# Antibody substitutions against bacterial acyl carrier protein

Target, acyl carrier protein from Bacteria: MADKLTRDTLKAHLFEVFQKHAQGKVTVTESSHITGDLGVDSLAVMEIVAELEDRYDMSFPDEELPKIRTVGDVIATLAKRLEADGRLA

Starting antibody Fv, heavy chain then light chain, each numbered sequentially: VH: EVQLVQSGAEVKKPGESLRISCKGSGYTFSRYAVEWVRQMPGKGLEWMGDISFRDSEANYSPSFQGHVTISADKSISTAYLQWSSLKASDTAMYYCARVVRFSSYIIVYWGQGTLVTVSS VL: DIVMTQTPLSLPVTPGEPASISCKSSQSLLSEYNNDDGLTWYLQKPGQSPQLLIYWASGRVSGVPDRFSGSGSGTDFTLKISRVEAEDVGVYYCQNSLTVPITFGQGTKLEIK

A model of the two together, with the target as the first chain:
Amino acid sequence: MADKLTRDTLKAHLFEVFQKHAQGKVTVTESSHITGDLGVDSLAVMEIVAELEDRYDMSFPDEELPKIRTVGDVIATLAKRLEADGRLA
Amino acid sequence: EVQLVQSGAEVKKPGESLRISCKGSGYTFSRYAVEWVRQMPGKGLEWMGDISFRDSEANYSPSFQGHVTISADKSISTAYLQWSSLKASDTAMYYCARVVRFSSYIIVYWGQGTLVTVSS
Amino acid sequence: DIVMTQTPLSLPVTPGEPASISCKSSQSLLSEYNNDDGLTWYLQKPGQSPQLLIYWASGRVSGVPDRFSGSGSGTDFTLKISRVEAEDVGVYYCQNSLTVPITFGQGTKLEIK
């Protein structure tokens, strides 16, 4: 597998992560509300964020975390941080 | 999965030195502080301090400053709690722990504890 | 330092009956960033390490039975068990999870009568 980081590879990975944590038979989309649509509780969100920070060797700014409501918000924040580091193609 | 595994129980005499350990696995050890918590026999939980790899420095509760040394060896994913001269009042259960995320003080992961007994 | 005060310290309960534990902080635990209270509850069962029950005052950890509920805000917090079971025996701690130094309440020992 190519290890090149693109917005599409981030999206695919995060869809997989959130799909694994989603309650019921809900298809994950970028517009999915993490707690409201997917039933992912806030502690699980913190654990997911920590795993992403470890996986991608980055840190989400604390002031951005309360603004995250959808899967797309996580993707966008992650992509922004990786782009700023020159790690996003 | 995140795990914290501590060294075994210790029986010591006053004045002896001791170093106990906490080995982390299932995560990048150097990204997270290791918290140390004391529980004296029949008593509650007391935060002793932590070691943060962001600063490469230990931080201590005022009650424990100067009484213990907190350190780590990143190459083997291990944190240490150390006494240069034990007192009988150091008899306690000692836990290492980790928060859910470094910006939160919600402790999710606990070691199994190390019982230290200091008696004449 | 934020002082955490629990009441009662000892709580004998008949199985099937409710239980309630109070935790008060010397300073507000309300976070300016996300409007959540930095108050966490743990259960330490006999012979075990503490385990997380409730985060942000009212968030129940996945796998914790729904008979456990947390409430409160600012400086006054409550943990309730709607119907106590034998497996609930242990010591309950509240914790300031807002700031360092991390501080705990004294603990509430729940026992079966």

All structures and binding effects described here were computed; none was measured.

## Heavy-chain V100→T and light-chain Y33→G/Y55→R

Combining heavy-chain V100→T with light-chain Y33→G/Y55→R was predicted to strongly destabilize the complex, so the starting design remained the working design. Heavy-chain V100, in CDR-H3, had rested against target L43, M46 and E47. Light-chain Y55, a framework residue, had contacted target S42, L43 and M46, and its side chain hydrogen-bonded to the backbone of S42 and L43. Light-chain Y33, in CDR-L1, only grazed target P66. The model could not place the variant reliably, so its new contacts are unknown. Arginine has no aromatic ring to replace that of Y55, which may have contributed.

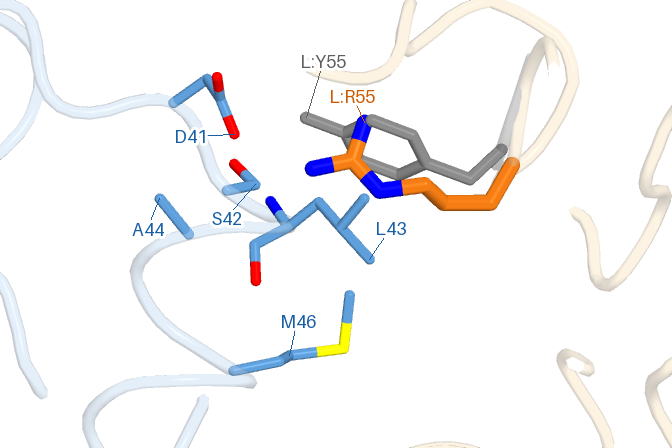
Close-up of light-chain Y55→R laid onto the earlier design's pose, with target S42, L43 and M46 among the residues drawn; the old side chain is gray, the new one orange and the target blue. The close-ups each come from a single predicted structure, whose polar contacts are dashed; the discussion ignores those that don't recur across predictions.

## Heavy-chain R31→N/V100→F/R101→D

The triple heavy-chain substitution R31→N/V100→F/R101→D was expected to reduce affinity sharply, and it was set aside. In the working design, CDR-H1 residue R31 formed a salt bridge with target D57, touched E53 and D54, and hydrogen-bonded to the backbone of M58. In CDR-H3, R101 formed salt bridges with target E53 and D62, contacted V49 and A50, and hydrogen-bonded to the backbone of F60. No trustworthy pose emerged for the variant. Aspartate at position 101 would put a negative charge near acidic target residues, a likely source of repulsion, but the three changes were not separated.

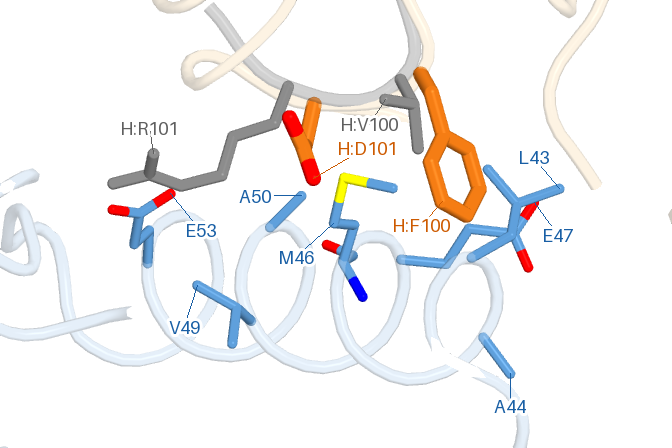
Close-up of heavy-chain R101→D and V100→F laid onto the earlier design's pose, with target L43, M46, E47 and E53 among the residues drawn.

## Heavy-chain R31→D/S103→P

For heavy-chain R31→D/S103→P, predicted binding was greatly reduced, and the working design stood. R31 had sat among target E53, D54 and D57, while S103, in CDR-H3, had hydrogen-bonded to target D62. The variant's placement was too uncertain to show what replaced these contacts. Reversing the charge at position 31 probably set aspartate against an acidic patch, though the proline change may also have mattered.

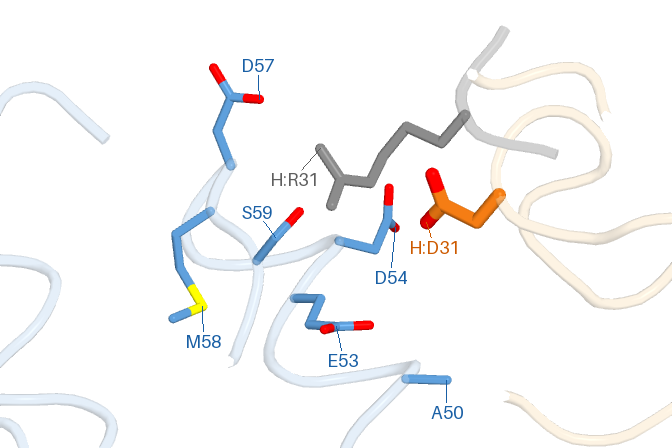
Close-up of heavy-chain R31→D, with target E53, D54, D57 and M58 among the residues drawn.

## Heavy-chain V100→F and light-chain Y33→F

Heavy-chain V100→F with light-chain Y33→F was predicted to destabilize the complex by a large margin and was not carried forward. V100 had made compact contacts with target L43, M46 and E47; Y33 had only a marginal contact with P66. The variant's interface could not be modelled with confidence. Phenylalanine is much bulkier than valine and may have fitted poorly at position 100, but this pair does not isolate that effect.

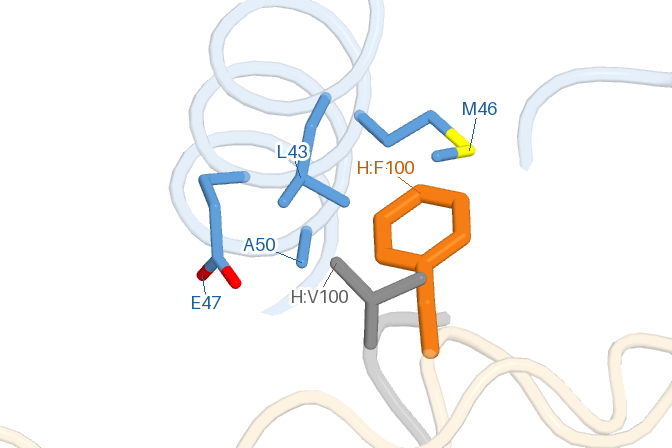
Close-up of heavy-chain V100→F, with target L43, M46, E47 and A50 drawn.

## Heavy-chain R31→Q and light-chain Y33→T/Y55→H

The next design joined heavy-chain R31→Q to light-chain Y33→T/Y55→H, and its affinity was expected to fall steeply; the working design was kept. At the start, R31 paired with target D57, Y55 bridged to the backbone of S42 and L43, and Y33 lay at the edge near P66. How the new side chains sat could not be determined. Glutamine is polar but uncharged, so it could not keep arginine's salt bridge, a plausible part of the loss.

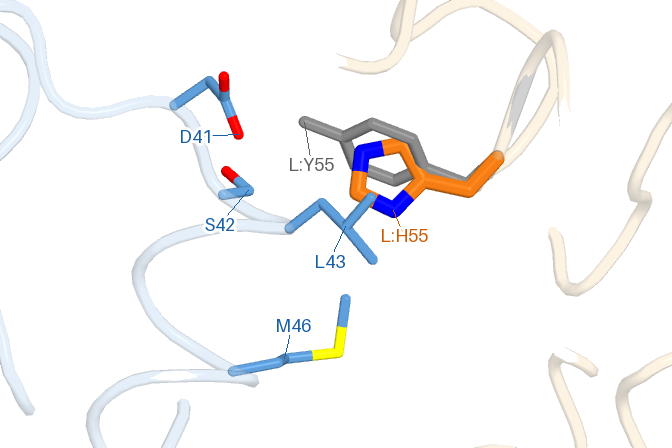
Close-up of light-chain Y55→H laid onto the earlier design's pose, with target D41, S42, L43 and M46 drawn.

## Heavy-chain V100→M and light-chain Y33→D/Y55→F

Predicted binding was again much reduced when heavy-chain V100→M was combined with light-chain Y33→D/Y55→F, leaving the working design as it was. V100 had contacted target L43, M46 and E47, and Y55 had joined nonpolar contact to hydrogen bonding at S42 and L43. The model gave no dependable picture of the altered interface. Phenylalanine keeps an aromatic ring but lacks tyrosine's hydroxyl, so losing those hydrogen bonds may have contributed.

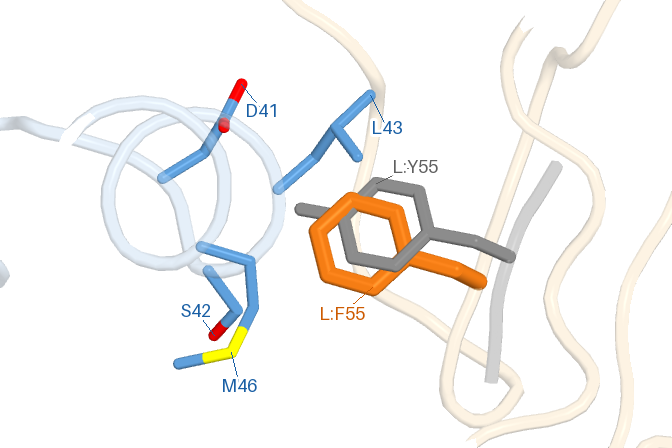
Close-up of light-chain Y55→F, with target D41, S42, L43 and M46 drawn.

## Heavy-chain I106→L and light-chain W56→F

With heavy-chain I106→L and light-chain W56→F together, predicted binding was essentially unchanged, and the pair was not adopted. CDR-H3 residue I106 had contacted target M46; L106 made only slight contact with L43 and M46. In CDR-L2, W56 had covered target S42 and M46, whereas F56 kept only M46. Elsewhere, heavy-chain F102 gained contact with target S59, and heavy-chain Y109 gained a hydrogen bond to E47. Both substitutions preserved nonpolar character, which may explain why they were tolerated.

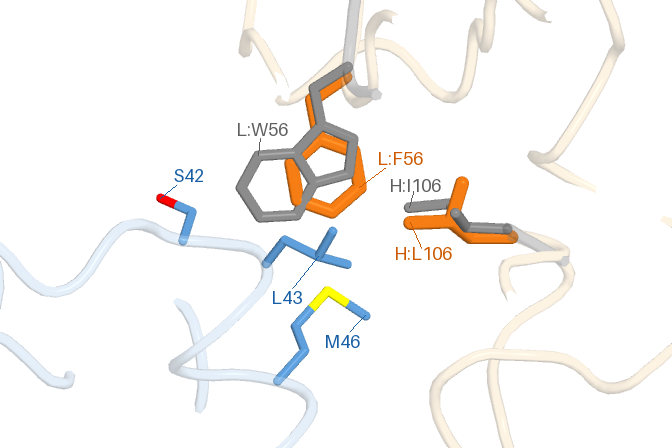
Close-up of light-chain W56→F and heavy-chain I106→L, with target S42, L43 and M46 drawn.

## Heavy-chain T28→S/F29→I

Heavy-chain T28→S/F29→I, both in CDR-H1, was predicted to stabilize the complex and became the working design. The contacts do not explain this. T28 had hydrogen-bonded to target D54 through both its backbone and its side chain, while S28 came only marginally close to it. Position 29 had no steady target contact before or after. Light-chain Y55 also lost its hydrogen bond to the backbone of S42, and light-chain V61 lost contact with L43. Neither substitution can be credited alone.

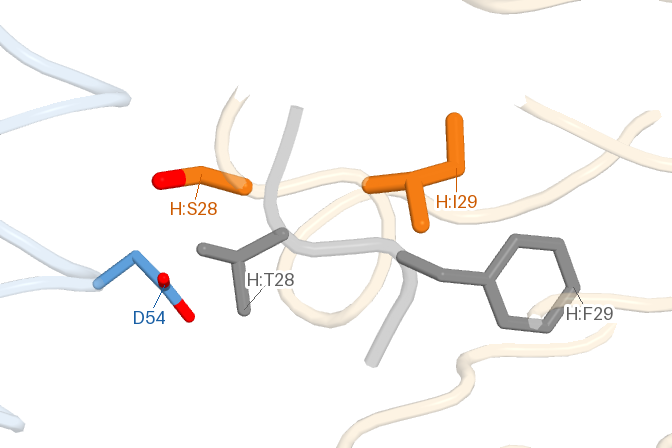
Close-up of heavy-chain T28→S and F29→I, with the old binder laid onto the new pose and target D54 drawn.

## Heavy-chain V100→I/V108→T

Within CDR-H3, V100→I/V108→T was expected to reduce affinity greatly, so the S28/I29 design stayed in place. I100 kept contact with target M46 and E47 but not L43, which T108 now touched. The antibody also shifted. S28 gained a hydrogen bond to the backbone of A50, while R31 gained a salt bridge with E53 and a hydrogen bond to the backbone of F60 but lost its close contact with D54. R101 no longer contacted V49 or A50. Polar threonine may suit the area near L43 less well than valine, but the shift prevents a clear assignment.

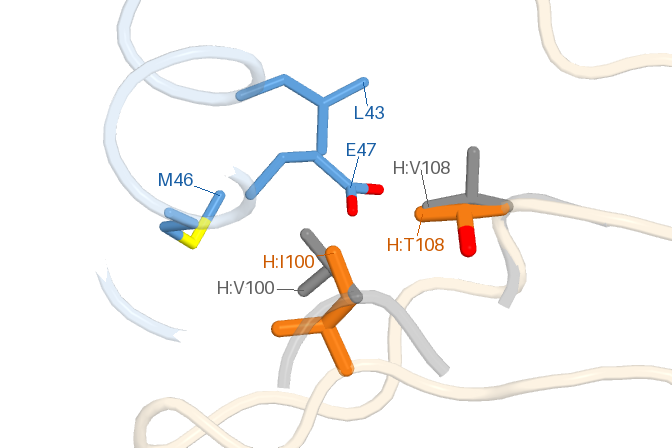
Close-up of heavy-chain V100→I and V108→T, with target L43, M46 and E47 drawn.

## Heavy-chain S30→A/I106→T

Heavy-chain S30→A/I106→T was predicted to destabilize the complex severely, and it was dropped. In the working design, CDR-H1 residue S30 brushed target D54, and I106 made nonpolar contact with M46. The variant's contacts could not be resolved. Threonine is more polar than isoleucine and probably a weaker partner for methionine, although the change at S30 cannot be excluded.

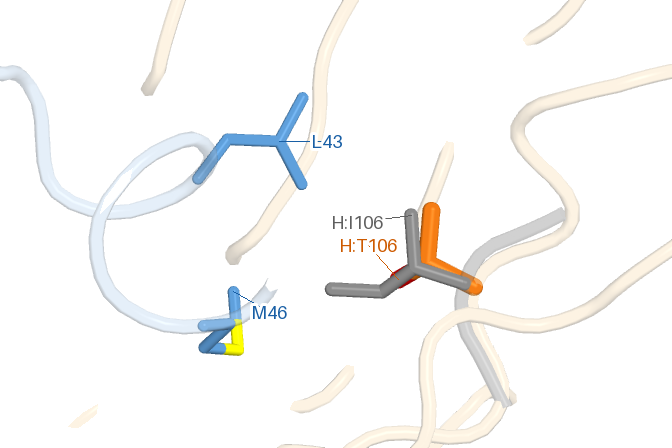
Close-up of heavy-chain I106→T laid onto the earlier design's pose, with target L43 and M46 drawn.

## Heavy-chain V99→A and light-chain Y33→K/N34→L

Heavy-chain V99→A combined with light-chain Y33→K/N34→L gave improved predicted binding, and all three changes entered the working design. CDR-L1 residue Y33 had contacted target D62 and E63; K33 kept D62. Its neighbor moved from P66, as N34, to D62 and L65, as L34. Position 99, in CDR-H3, had no steady target contact in either design. Light-chain V61 regained L43, and heavy-chain R31 gained a hydrogen bond to the backbone of E53, while heavy-chain S103 lost its hydrogen bond to D62. Lysine's positive charge beside acidic D62 may have helped, but the changes were not tested separately.

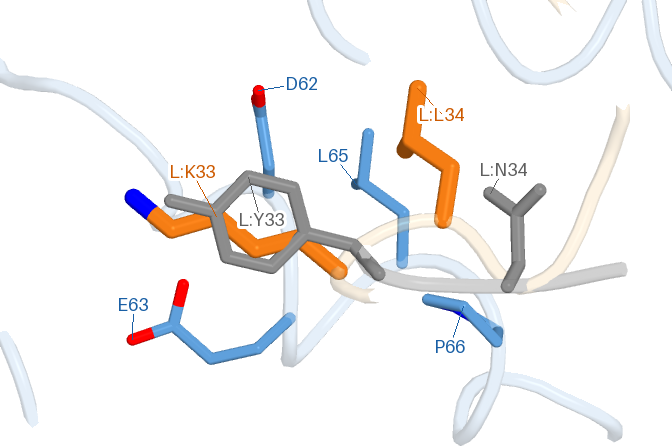
Close-up of light-chain Y33→K and N34→L, with target D62, E63, L65 and P66 drawn.

## Light-chain K33→E/L34→N

Light-chain K33→E/L34→N was predicted to weaken binding substantially, so K33 and L34 were retained. K33 had contacted target D62, and L34 had contacted D62 and L65; neither replacement held a steady target contact. Heavy-chain S28 gained contact with D54, and light-chain Y55 gained a hydrogen bond to D41, evidently without making up the difference. Glutamate would probably be repelled by the acidic surface, while asparagine gave up leucine's nonpolar side chain.

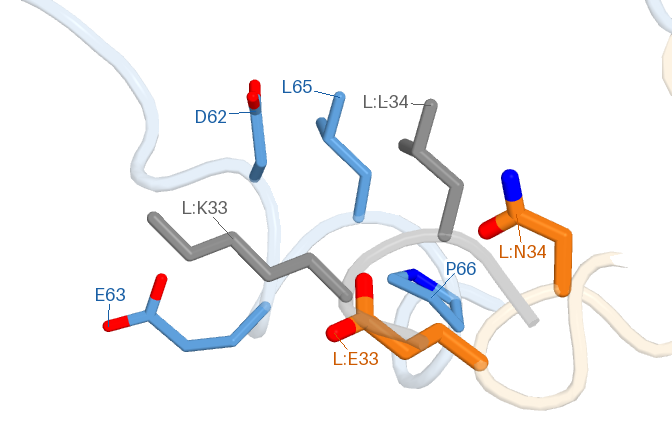
Close-up of light-chain L34→N and K33→E, with target D62, E63, L65 and P66 drawn.

## Heavy-chain S56→L and light-chain D36→K

Heavy-chain S56→L with light-chain D36→K was expected to enhance affinity, and both changes were carried forward. Position 56 lies in CDR-H2 and position 36 in CDR-L1, and neither had a steady target contact before or after. Direct contacts therefore do not account for the gain. Replacing a negative charge with a positive one might favor an acidic target even from a distance, but the pair leaves each contribution unknown.

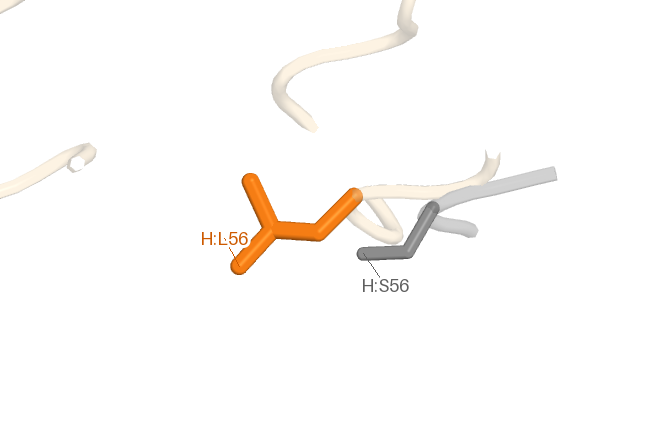
Close-up of heavy-chain S56→L, with no target residue close enough to be drawn.

## Heavy-chain V34→I/V100→I

Predicted binding was reduced, clearly though not drastically, by heavy-chain V34→I/V100→I, and the working design was unchanged. CDR-H1 position 34 had no steady target contact with either side chain. At position 100, isoleucine touched the same target residues as valine: L43, M46 and E47. These contacts do not explain the loss.

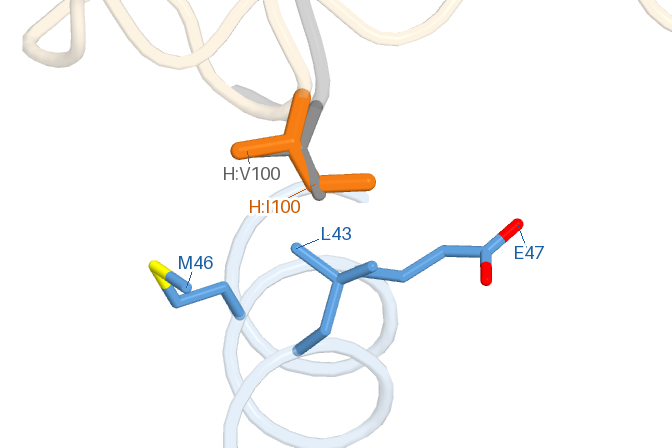
Close-up of heavy-chain V100→I, with target L43, M46 and E47 drawn.

## Heavy-chain S28→L/V100→Y/Y109→F

Heavy-chain S28→L/V100→Y/Y109→F was predicted to destabilize the complex markedly and was rejected. In the working design, S28 hydrogen-bonded to target D54, Y109 in CDR-H3 hydrogen-bonded to E47, and V100 contacted L43, M46 and E47. The variant could not be positioned reliably. Leucine and phenylalanine lack the hydroxyls of serine and tyrosine, so lost hydrogen bonding is one possible reason, alongside the larger side chain at position 100.

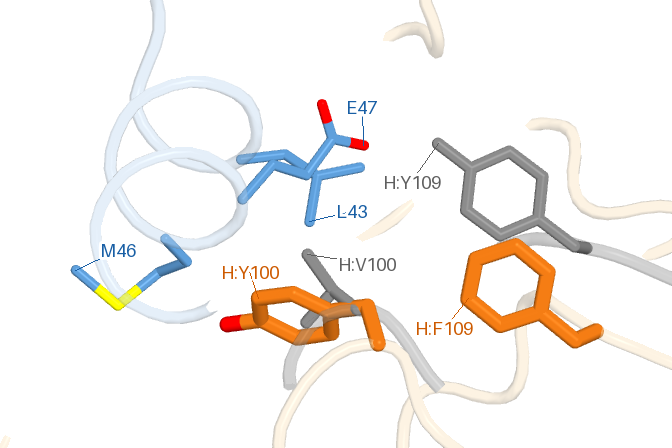
Close-up of heavy-chain V100→Y and Y109→F, with target L43, M46 and E47 drawn.

## Heavy-chain V100→Y and light-chain L34→N

Heavy-chain V100→Y together with light-chain L34→N was expected to cost a great deal of affinity, and the working design held. V100 had its usual contacts with target L43, M46 and E47, and L34 lay against D62 and L65. The replacement contacts remained unclear. Tyrosine's bulk may be poorly accommodated at position 100, but the light-chain change could also have contributed.

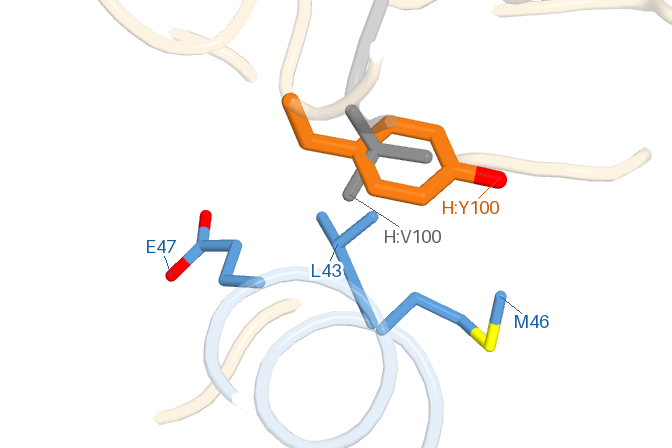
Close-up of heavy-chain V100→Y, with target L43, M46 and E47 drawn.

## Heavy-chain S104→R and light-chain L34→Y

Heavy-chain S104→R with light-chain L34→Y led to a large predicted loss of binding and was not adopted. CDR-H3 position 104 had no steady target contact before or after. Y34 contacted target P66 instead of L34's D62 and L65. Heavy-chain R31 gained salt bridges with E53 and D54 but lost its close contact with D54 and its hydrogen bond to the backbone of E53. Heavy-chain F102 gained M46, while heavy-chain S30 lost a hydrogen bond to D54. The larger aromatic side chain at position 34 may have disturbed the local fit, but the contacts do not settle the cause.

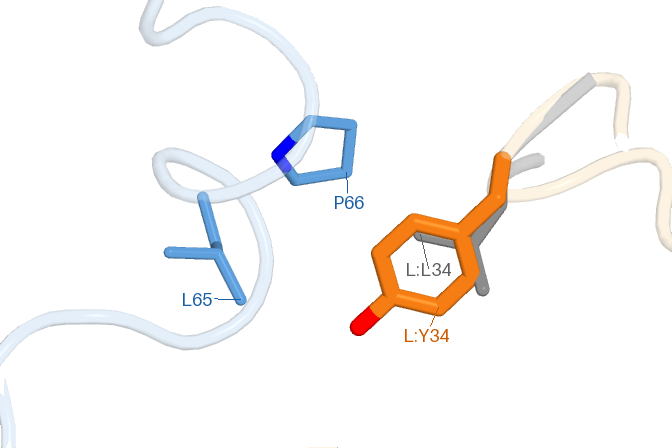
Close-up of light-chain L34→Y, with the old binder laid onto the new pose and target L65 and P66 drawn.

## The final design

The best design overall carried heavy-chain T28→S/F29→I/S56→L/V99→A and light-chain Y33→K/N34→L/D36→K. Its predicted binding was far better than that of the starting design.

Final antibody Fv, heavy chain then light chain: VH: EVQLVQSGAEVKKPGESLRISCKGSGYSISRYAVEWVRQMPGKGLEWMGDISFRDLEANYSPSFQGHVTISADKSISTAYLQWSSLKASDTAMYYCARAVRFSSYIIVYWGQGTLVTVSS VL: DIVMTQTPLSLPVTPGEPASISCKSSQSLLSEKLNKDGLTWYLQKPGQSPQLLIYWASGRVSGVPDRFSGSGSGTDFTLKISRVEAEDVGVYYCQNSLTVPITFGQGTKLEIK

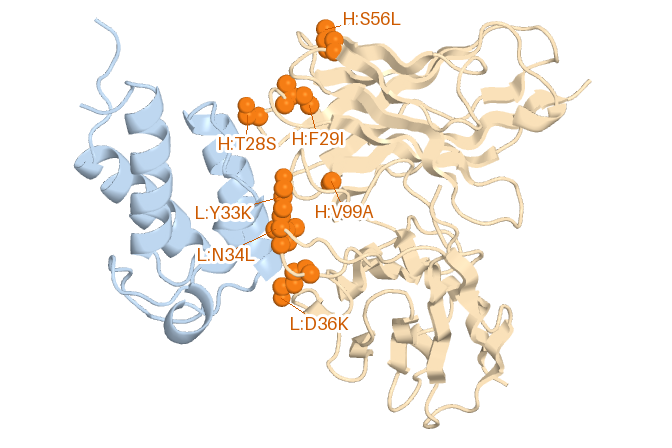
The whole final complex, with the target pale blue, the binder pale orange and the side chains that differ from the start shown as orange spheres.

## What this target wants from a binder

The predictions favor positive charge facing the target's acidic residues. Heavy-chain R31 and R101 engage E53, D54, D57 and D62, and light-chain K33 meets D62. Every design that replaced either arginine fared much worse, always alongside other changes. Negative side chains at these positions are best avoided.

Around target L43 and M46, the predictions favor nonpolar side chains of suitable size. Valine at heavy-chain position 100 outperformed every design with threonine, isoleucine, methionine, phenylalanine or tyrosine there, though never in a single-substitution test. Heavy-chain I106 and light-chain W56 tolerated leucine and phenylalanine together, whereas threonine at position 106 accompanied a large loss.

Light-chain Y55 combines an aromatic ring with hydrogen bonding to the backbone of target S42 and L43. Arginine, histidine and phenylalanine all appeared in much weaker designs, so tyrosine is the favored choice. Light-chain L34 suits the edge formed by D62 and L65; designs that changed it to asparagine or tyrosine also lost heavily.

Small hydroxyl side chains at heavy-chain positions 28 and 30 can hydrogen-bond to target D54, and heavy-chain Y109 can do so to E47, but their separate value is unproven. Finally, some predicted gains came with changes that made no steady contact, so a contact list alone is an incomplete guide.